# Editing a minibinder against a Desulfoluna redox protein

The starting design is a 72-residue minibinder that lays two helices against a mostly helical patch of a probable redox protein of the C_GCAxxG_C_C family, from Desulfoluna. All structures and binding outcomes here are computational predictions, and none has been measured.

Target sequence: MEHLTTGTETIKGENMTTTTRVTVAMDLLQAGYSCSEALVLAYADDLQLDSSLALKLASGFAGGMGDRYGTCGVMTAACLVIGLVAGPDEISNPASRNRVRGLVAAFREGFAADHGALACGDLNGGFDPASQEGKVAIRAGGRVQRLVARAVQRLDALLDRP

Starting design: QSLSHQIRVALYPLIYQIVRLGEKVDAAEAAGDKKSAKKYKERLAEVDAEFEELAEMLPKQLAKERKEAEQQ

Predicted structure:
């Protein structure tokens, strides 16, 4: 994977644009990361999240949480991103907790409207993420890339990112 | 290049177009511009349909190419 550094040519503001983040996420999918991992990693630098921790947190949601009937890893990874941006820093933070719940509900409504489903198998063309053949087909296809790209666009809009 | 590669290359511009149209829908809705929001939603649906047409072909083409490579 190409090294992404703060020393590369960037414009003032330092944050990724949505188009750049989509490209990073799709490159991560091509490199073999799961949909959940690719999405969280695409935000990790901006959120000052250690990449090793990001992978550990996202890995449990991969492959629809183990099979095609589970919730799409893009949906669950988006919840992780929302929590990292807007989540509570302390136990006694009802405003932050309420905001996170509202943002997740709004994201899920948009996700369902965009794709017509929440389950991995309904979104990936019917392939089984638990089988090796299904994993290869899901990663080689364009549908998971569109799911991730659309999720980045919705998250950036929802979270007021550039 | 293989046909599956050509299909994949064609899908990526459509994905970026979907992203940009989604941004335009969001901006039009935030501005209360219902005409623009409707226009961009309709275009988004058209691009999504084009994407789905190509995406449906890709797994079949990959399977065909894998079978052909195994026969060599």
């Amino acid at each position: 994977m190409e090294h992404l550094t703060t020393g590369t040519e960037t414009i003032k503001g330092e944050n990724m644009t949505t188009t750049t983040r989509v490209t990073v996420a799709m490159d991560l999918l091509q490199a073999g990361y799961s949909c959940s991992e690719a999405l969280v990693l695409a935000y990790a630098d901006d959120l000052q999240l250690d990449s090793s921790l990001a992978l550990k947190l996202a890995s449990g949601f991969a492959g629809g949480m183990g099979d095609r009937y589970g919730t799409c890893g893009v949906m669950t990874a988006a919840c992780l991103v929302i929590g990292l941006v807007a989540g509570p820093d302390e136990i006694s933070n009802p405003a932050s907790r309420n905001r996170v719940r509202g943002l997740v509900a709004a994201f899920r409504e948009g996700f369902a409207a965009d794709h017509g489903a929440l389950a991995c198998g309904d979104l990936n063309g019917g392939f089984d993420p638990a089988s090796q053949e299904g994993k290869v087909a899901i990663r080689a296809g364009g549908r998971v890339q569109r799911l991730v790209a659309r999720a980045v666009q919705r998250l950036d809009a929802l979270l007021d990112r550039p | 290049q293989s046909l599956s590669h050509q299909i994949r290359v064609a899908l990526y511009p459509l994905i970026y177009q979907i992203v940009r149209l989604g941004e335009k829908v969001d901006a039009a809705e935030a501005a209360g511009d219902k005409k623009s929001a409707k226009k961009y939603k309709e275009r988004l649906a058209e691009v999504d349909a084009e994407f789905e047409e190509l995406a449906e072909m890709l797994p079949k083409q990959l399977a065909k190419e894998r079978k052909e490579a195994e026969q060599q």

On binder helix 1, Y12, I15, Y16 and V19 cover a surface that includes target V22, M26 and A149. On helix 2, binder D48, F51 and E52 gather around target R143 and R146.

## The two ends of the interface

The first candidate is L58->R on helix 2, where the leucine rests against target G141. It scores above the starting design and becomes the running best. R58 hydrogen-bonds to the backbone of target A140, and binder P59 settles against target A137 and A140. The gain may come from these contacts or simply from removing the leucine.

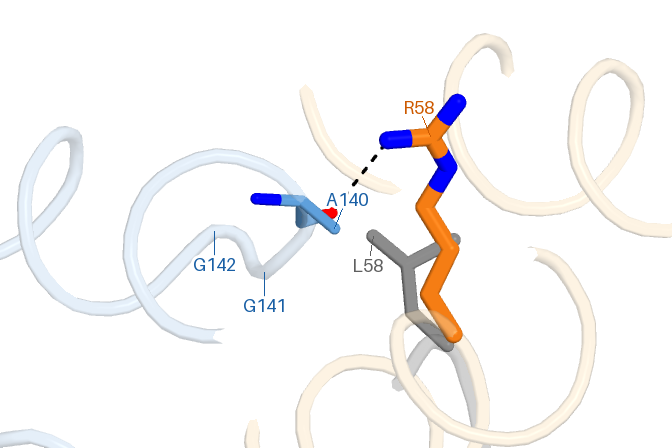
L58->R beside target A140, G141 and G142, with the old side chain gray, the new one orange and target residues blue. In every panel, a dashed line is a polar contact in that particular model; the discussion ignores those that don't recur across predictions.

At the opposite end, D26->S replaces a helix 1 aspartate that hydrogen-bonds to target Q153. This scores above the running best and is carried forward. Serine keeps the bond, and the backbone of binder G22 also bonds to target Q153. A smaller, neutral side chain may let the helix sit closer.

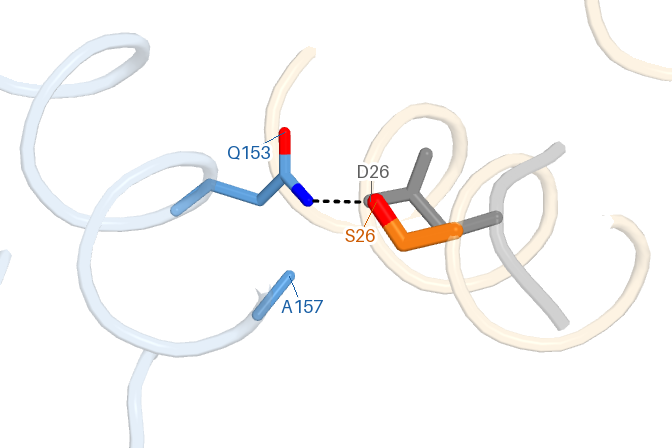
D26->S with target Q153 and A157.

## The middle of helix 1 and the rim

V19->M changes a helix 1 valine nestled among target V22, A149 and Q153. The candidate scores far below the running best. Methionine reaches the same residues and gains a backbone hydrogen bond to target Q153, but binder Y16, G22 and E23 lose contacts. The longer side chain probably disturbs the seating of its neighbors.

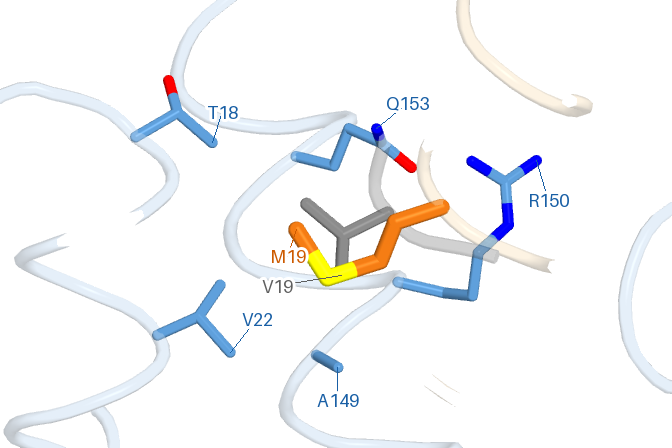
V19->M among target T18, V22, A149, R150 and Q153.

R58->A trims the arginine that lies against target A140 and bonds to its backbone. The result is about level with the running best, which keeps R58. Alanine only grazes target A140 and G141, so the arginine's hydrogen bond appears dispensable, and the earlier gain may owe more to losing leucine.

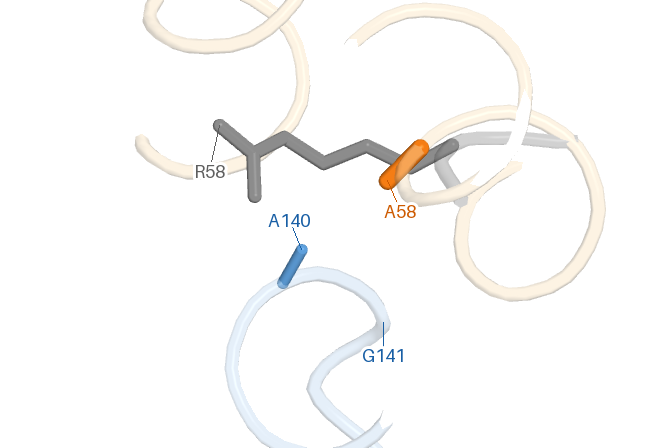
R58->A beside target A140 and G141.

R8->S + G22->T + A55->L alters both helices. Binder R8 hydrogen-bonds to target Q30, the binder's G22 backbone bonds to target Q153, and binder A55 touches target R143. The combination scores far below the running best and cannot be placed reliably on the target. Added bulk at binder position 22 or 55 could be responsible, but the edits cannot be separated.

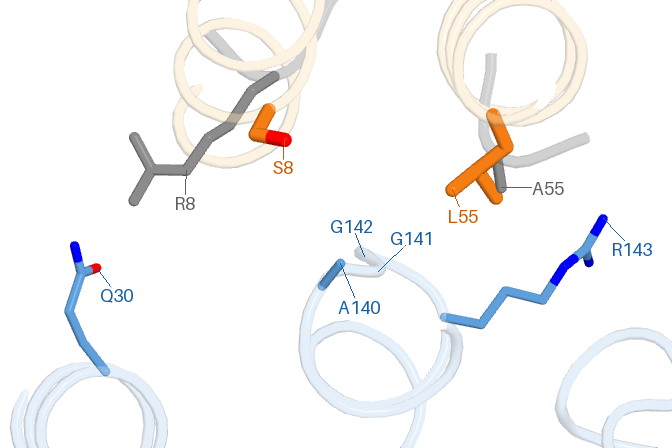
A55->L and R8->S with target Q30 and A140 through R143.

A55->T + E56->W + R58->S lies wholly on helix 2. The alanine touches target R143, the glutamate forms a salt bridge with it, and the arginine bonds to target A140. This candidate falls below the running best. T55 adds a hydrogen bond to the backbone of target G141, but W56 and S58 find no lasting partner, and binder P59 loses target A140 and G141. This end of the helix may have loosened.

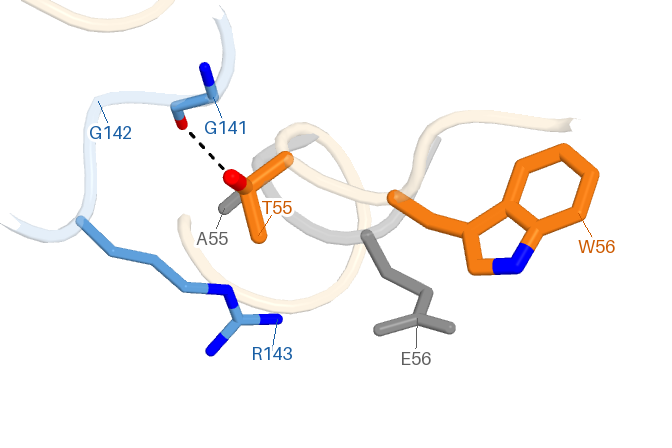
A55->T and E56->W near target G141, G142 and R143.

In S26->A + L44->I + R58->F, the outgoing serine bonds to target Q153, the helix 2 leucine skims target R150, and the arginine bonds to target A140. Together the edits score below the running best. I44 stays peripheral and F58 leans on target A140 and G141, while binder E56 loses its salt bridge. Neither A26 nor F58 keeps its predecessor's hydrogen bond. Since alanine is tolerated at 58, the missing serine bond or the bulky phenylalanine is a plausible cause.

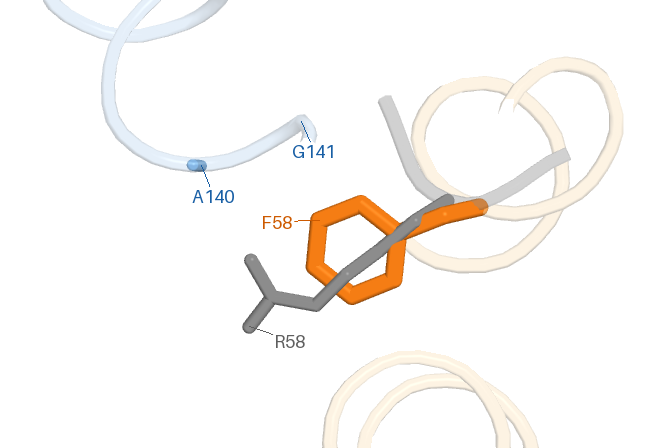
R58->F beside target A140 and G141.

## The hydrophobic center

F51->M replaces a helix 2 ring that lies across target G142, R143 and R146. It scores below the running best. Of those partners, methionine retains only target R146. A broad, rigid ring probably covers the glycine and the arginine stems better than a flexible chain does.

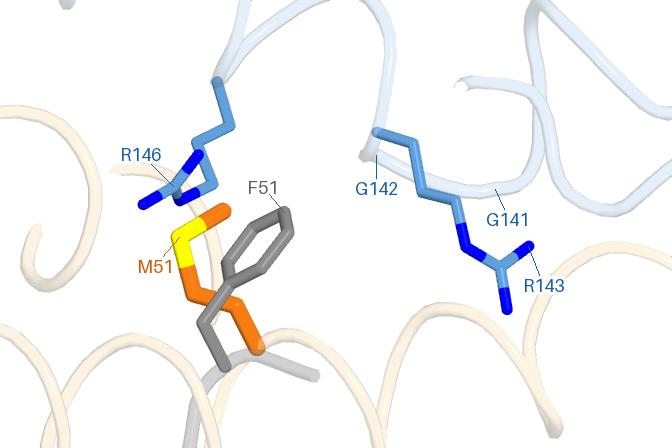
F51->M with target G141, G142, R143 and R146.

Along helix 1, I15->M + G22->I + E23->M changes an isoleucine against target Q145 and R146, a glycine bonded to target Q153, and a glutamate touching target T18. The candidate lands far below the running best. No dependable arrangement emerges, so contacts cannot explain the result. Both candidates that enlarge binder G22 fare badly, which suggests crowding, though neither isolates that edit.

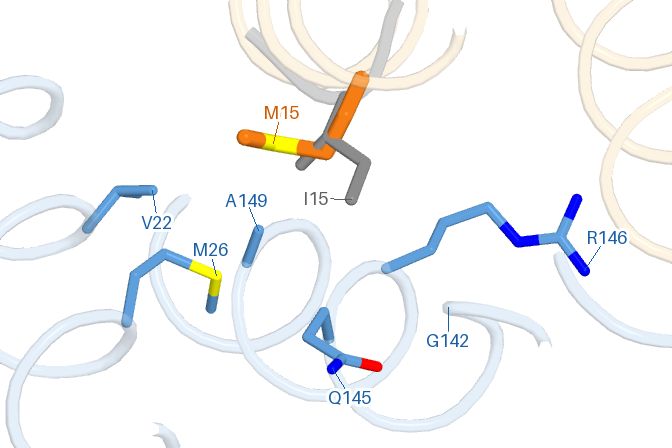
I15->M, laid onto the earlier design's pose, near target V22, M26, Q145, R146 and A149.

V19->I adds a single carbon to the valine that sits among target V22, A149 and Q153. It scores far below the running best. Isoleucine keeps those partners, and only the contact between binder E23 and target T18 disappears. That hardly explains so large a drop, but the site may have no spare room.

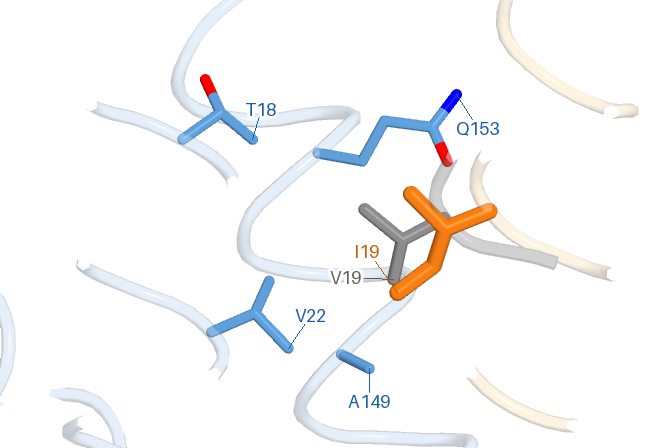
V19->I among target T18, V22, A149 and Q153.

V19->L swaps the same valine, in the same hollow, for a side chain that branches farther from the backbone. The score is far below that of the running best. Leucine also reaches target R150, and new hydrogen bonds form to target Q153, yet binder Y16, G22 and E23 lose the same contacts as with methionine. All three replacements are larger than valine, pointing to size as the limit.

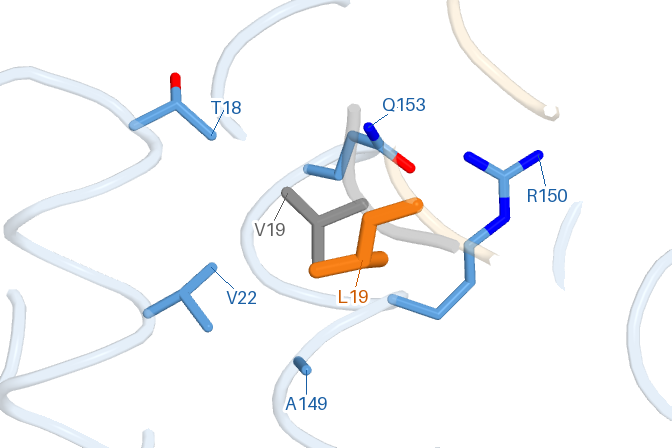
V19->L among target T18, V22, A149, R150 and Q153.

## The target's glycine turn and neighboring helices

L11->Q + E56->V + R66->A changes a helix 1 leucine that brushes target G141 and G142, the glutamate paired with target R143, and a helix 2 arginine that just reaches target V136. The candidate scores above the running best, and all three edits are carried forward. Q11 hydrogen-bonds to the backbone of target G141, and binder R8 now bonds to the backbone of target R139 and A140. V56 and A66 make little or no contact. Satisfying the target's exposed backbone is a plausible source of the gain, although no edit is tested alone.

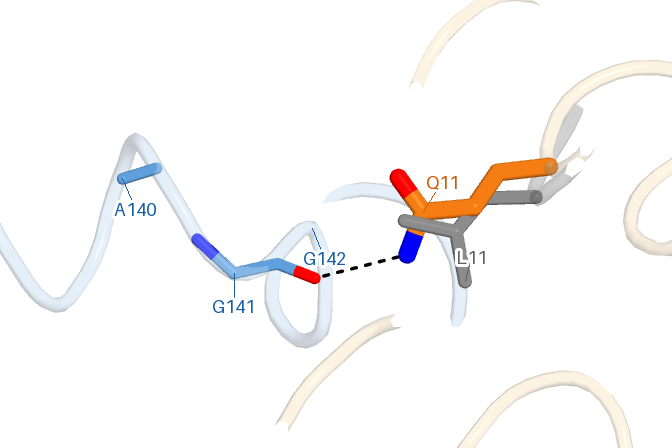
L11->Q beside target A140, G141 and G142.

D48->N neutralizes a helix 2 aspartate that holds target R146 through a salt bridge and a backbone hydrogen bond. It scores about even with the running best, so D48 stays. Asparagine preserves only the backbone bond, suggesting that the salt bridge adds little.

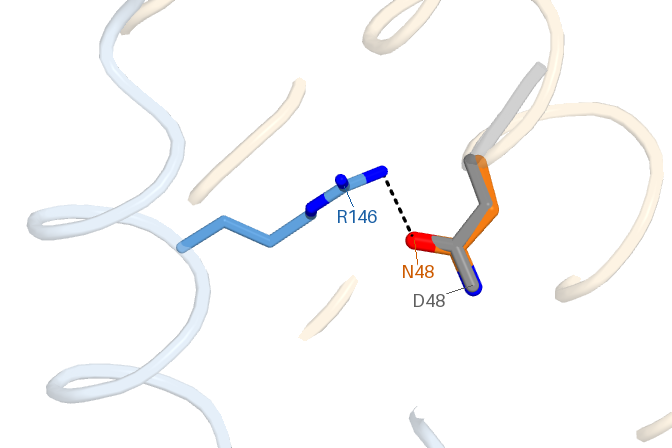
D48->N with target R146.

Next comes Y16->L + A55->K + E68->R. The helix 1 tyrosine covers target T19, V22 and T23 and hydrogen-bonds to the last, the alanine meets target G141 and R143, and the helix 2 glutamate has no regular partner. This set scores far below the running best. The binder adopts a different pose, with L16 against target V24 and D45 and neither K55 nor R68 engaged. Losing the ring or placing lysine near target R143 could each upset the original fit.

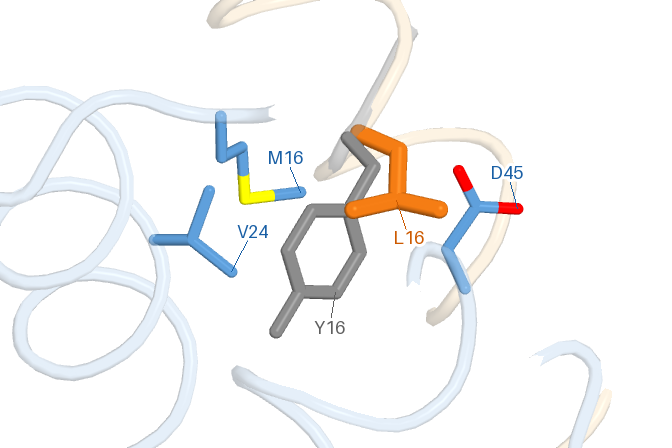
Y16->L, with the old binder laid onto the new pose, near target M16, V24 and D45.

D48->R reverses the charge of the aspartate paired with target R146. The candidate comes in far below the running best, and its placement is uncertain. Because a neutral residue is tolerated here, the likely trouble is a long, positive side chain facing target R146 and R150.

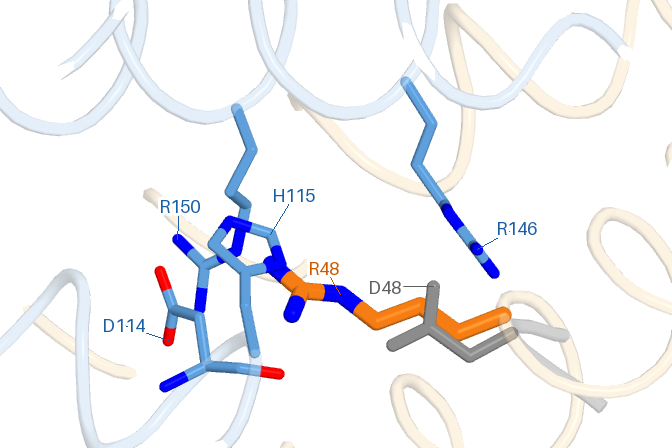
D48->R, laid onto the earlier design's pose, near target D114, H115, R146 and R150.

F51->Q puts an amide in place of the ring, which now rests on target G142 and R146. It scores far below the running best, with no trustworthy docked structure. Taken with the methionine result, this suggests that the site needs a nonpolar surface, preferably an aromatic one.

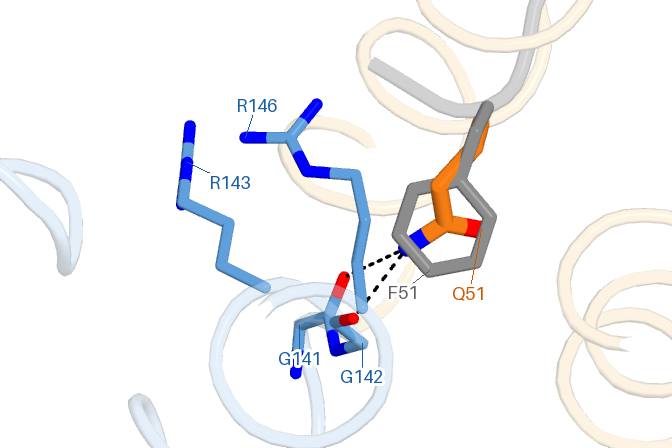
F51->Q with target G141, G142, R143 and R146.

A55->E introduces an acid where alanine sits against target G141 and R143. The result lies far below the running best. Glutamate gains a salt bridge to target R143 and a hydrogen bond to the backbone of target G142, but binder R8 and Q11 lose their bonds to the target backbone. The larger side chain seems to displace more useful contacts than it adds.

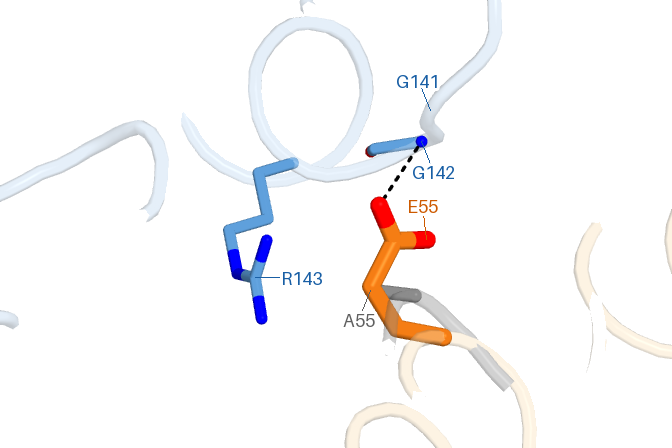
A55->E beside target G141, G142 and R143.

## The whole interface

The best design overall carries L11->Q + D26->S + E56->V + L58->R + R66->A. It scores far above the starting design, and its interface is predicted with confidence.

Final design: QSLSHQIRVAQYPLIYQIVRLGEKVSAAEAAGDKKSAKKYKERLAEVDAEFEELAVMRPKQLAKEAKEAEQQ

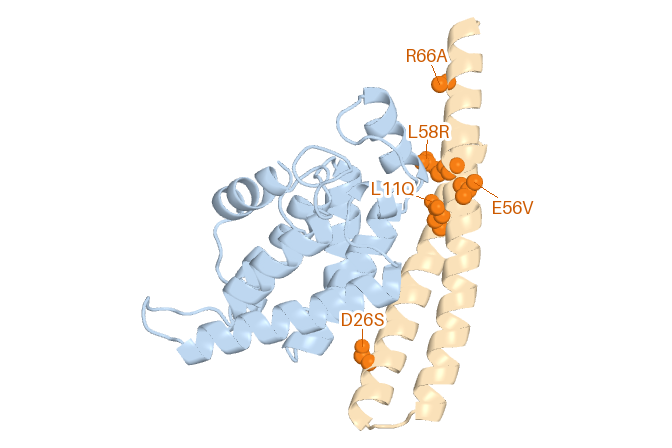
The final complex, with the target pale blue, the binder pale orange and side chains that differ from the start as orange spheres.

The predictions favor a closely fitted hydrophobic center, with valine at binder position 19 against target V22, A149 and Q153, and phenylalanine at 51 over target G142 and R146. They also favor a small alanine at 55. Keeping binder I15, Y16 and G22 looks prudent, though that evidence comes only from combined edits.

Around this center, the predictions favor polar partners: binder S26 for target Q153, and probably binder R8 and Q11 for the target backbone from R139 to G141. Binder position 48 accepts aspartate or asparagine, and 58 accepts arginine or alanine. The binder changes to avoid are extra bulk at 19 or 55, loss of the ring at 51, and arginine at 48. An added contact does not raise predicted affinity reliably, especially when neighboring residues lose theirs.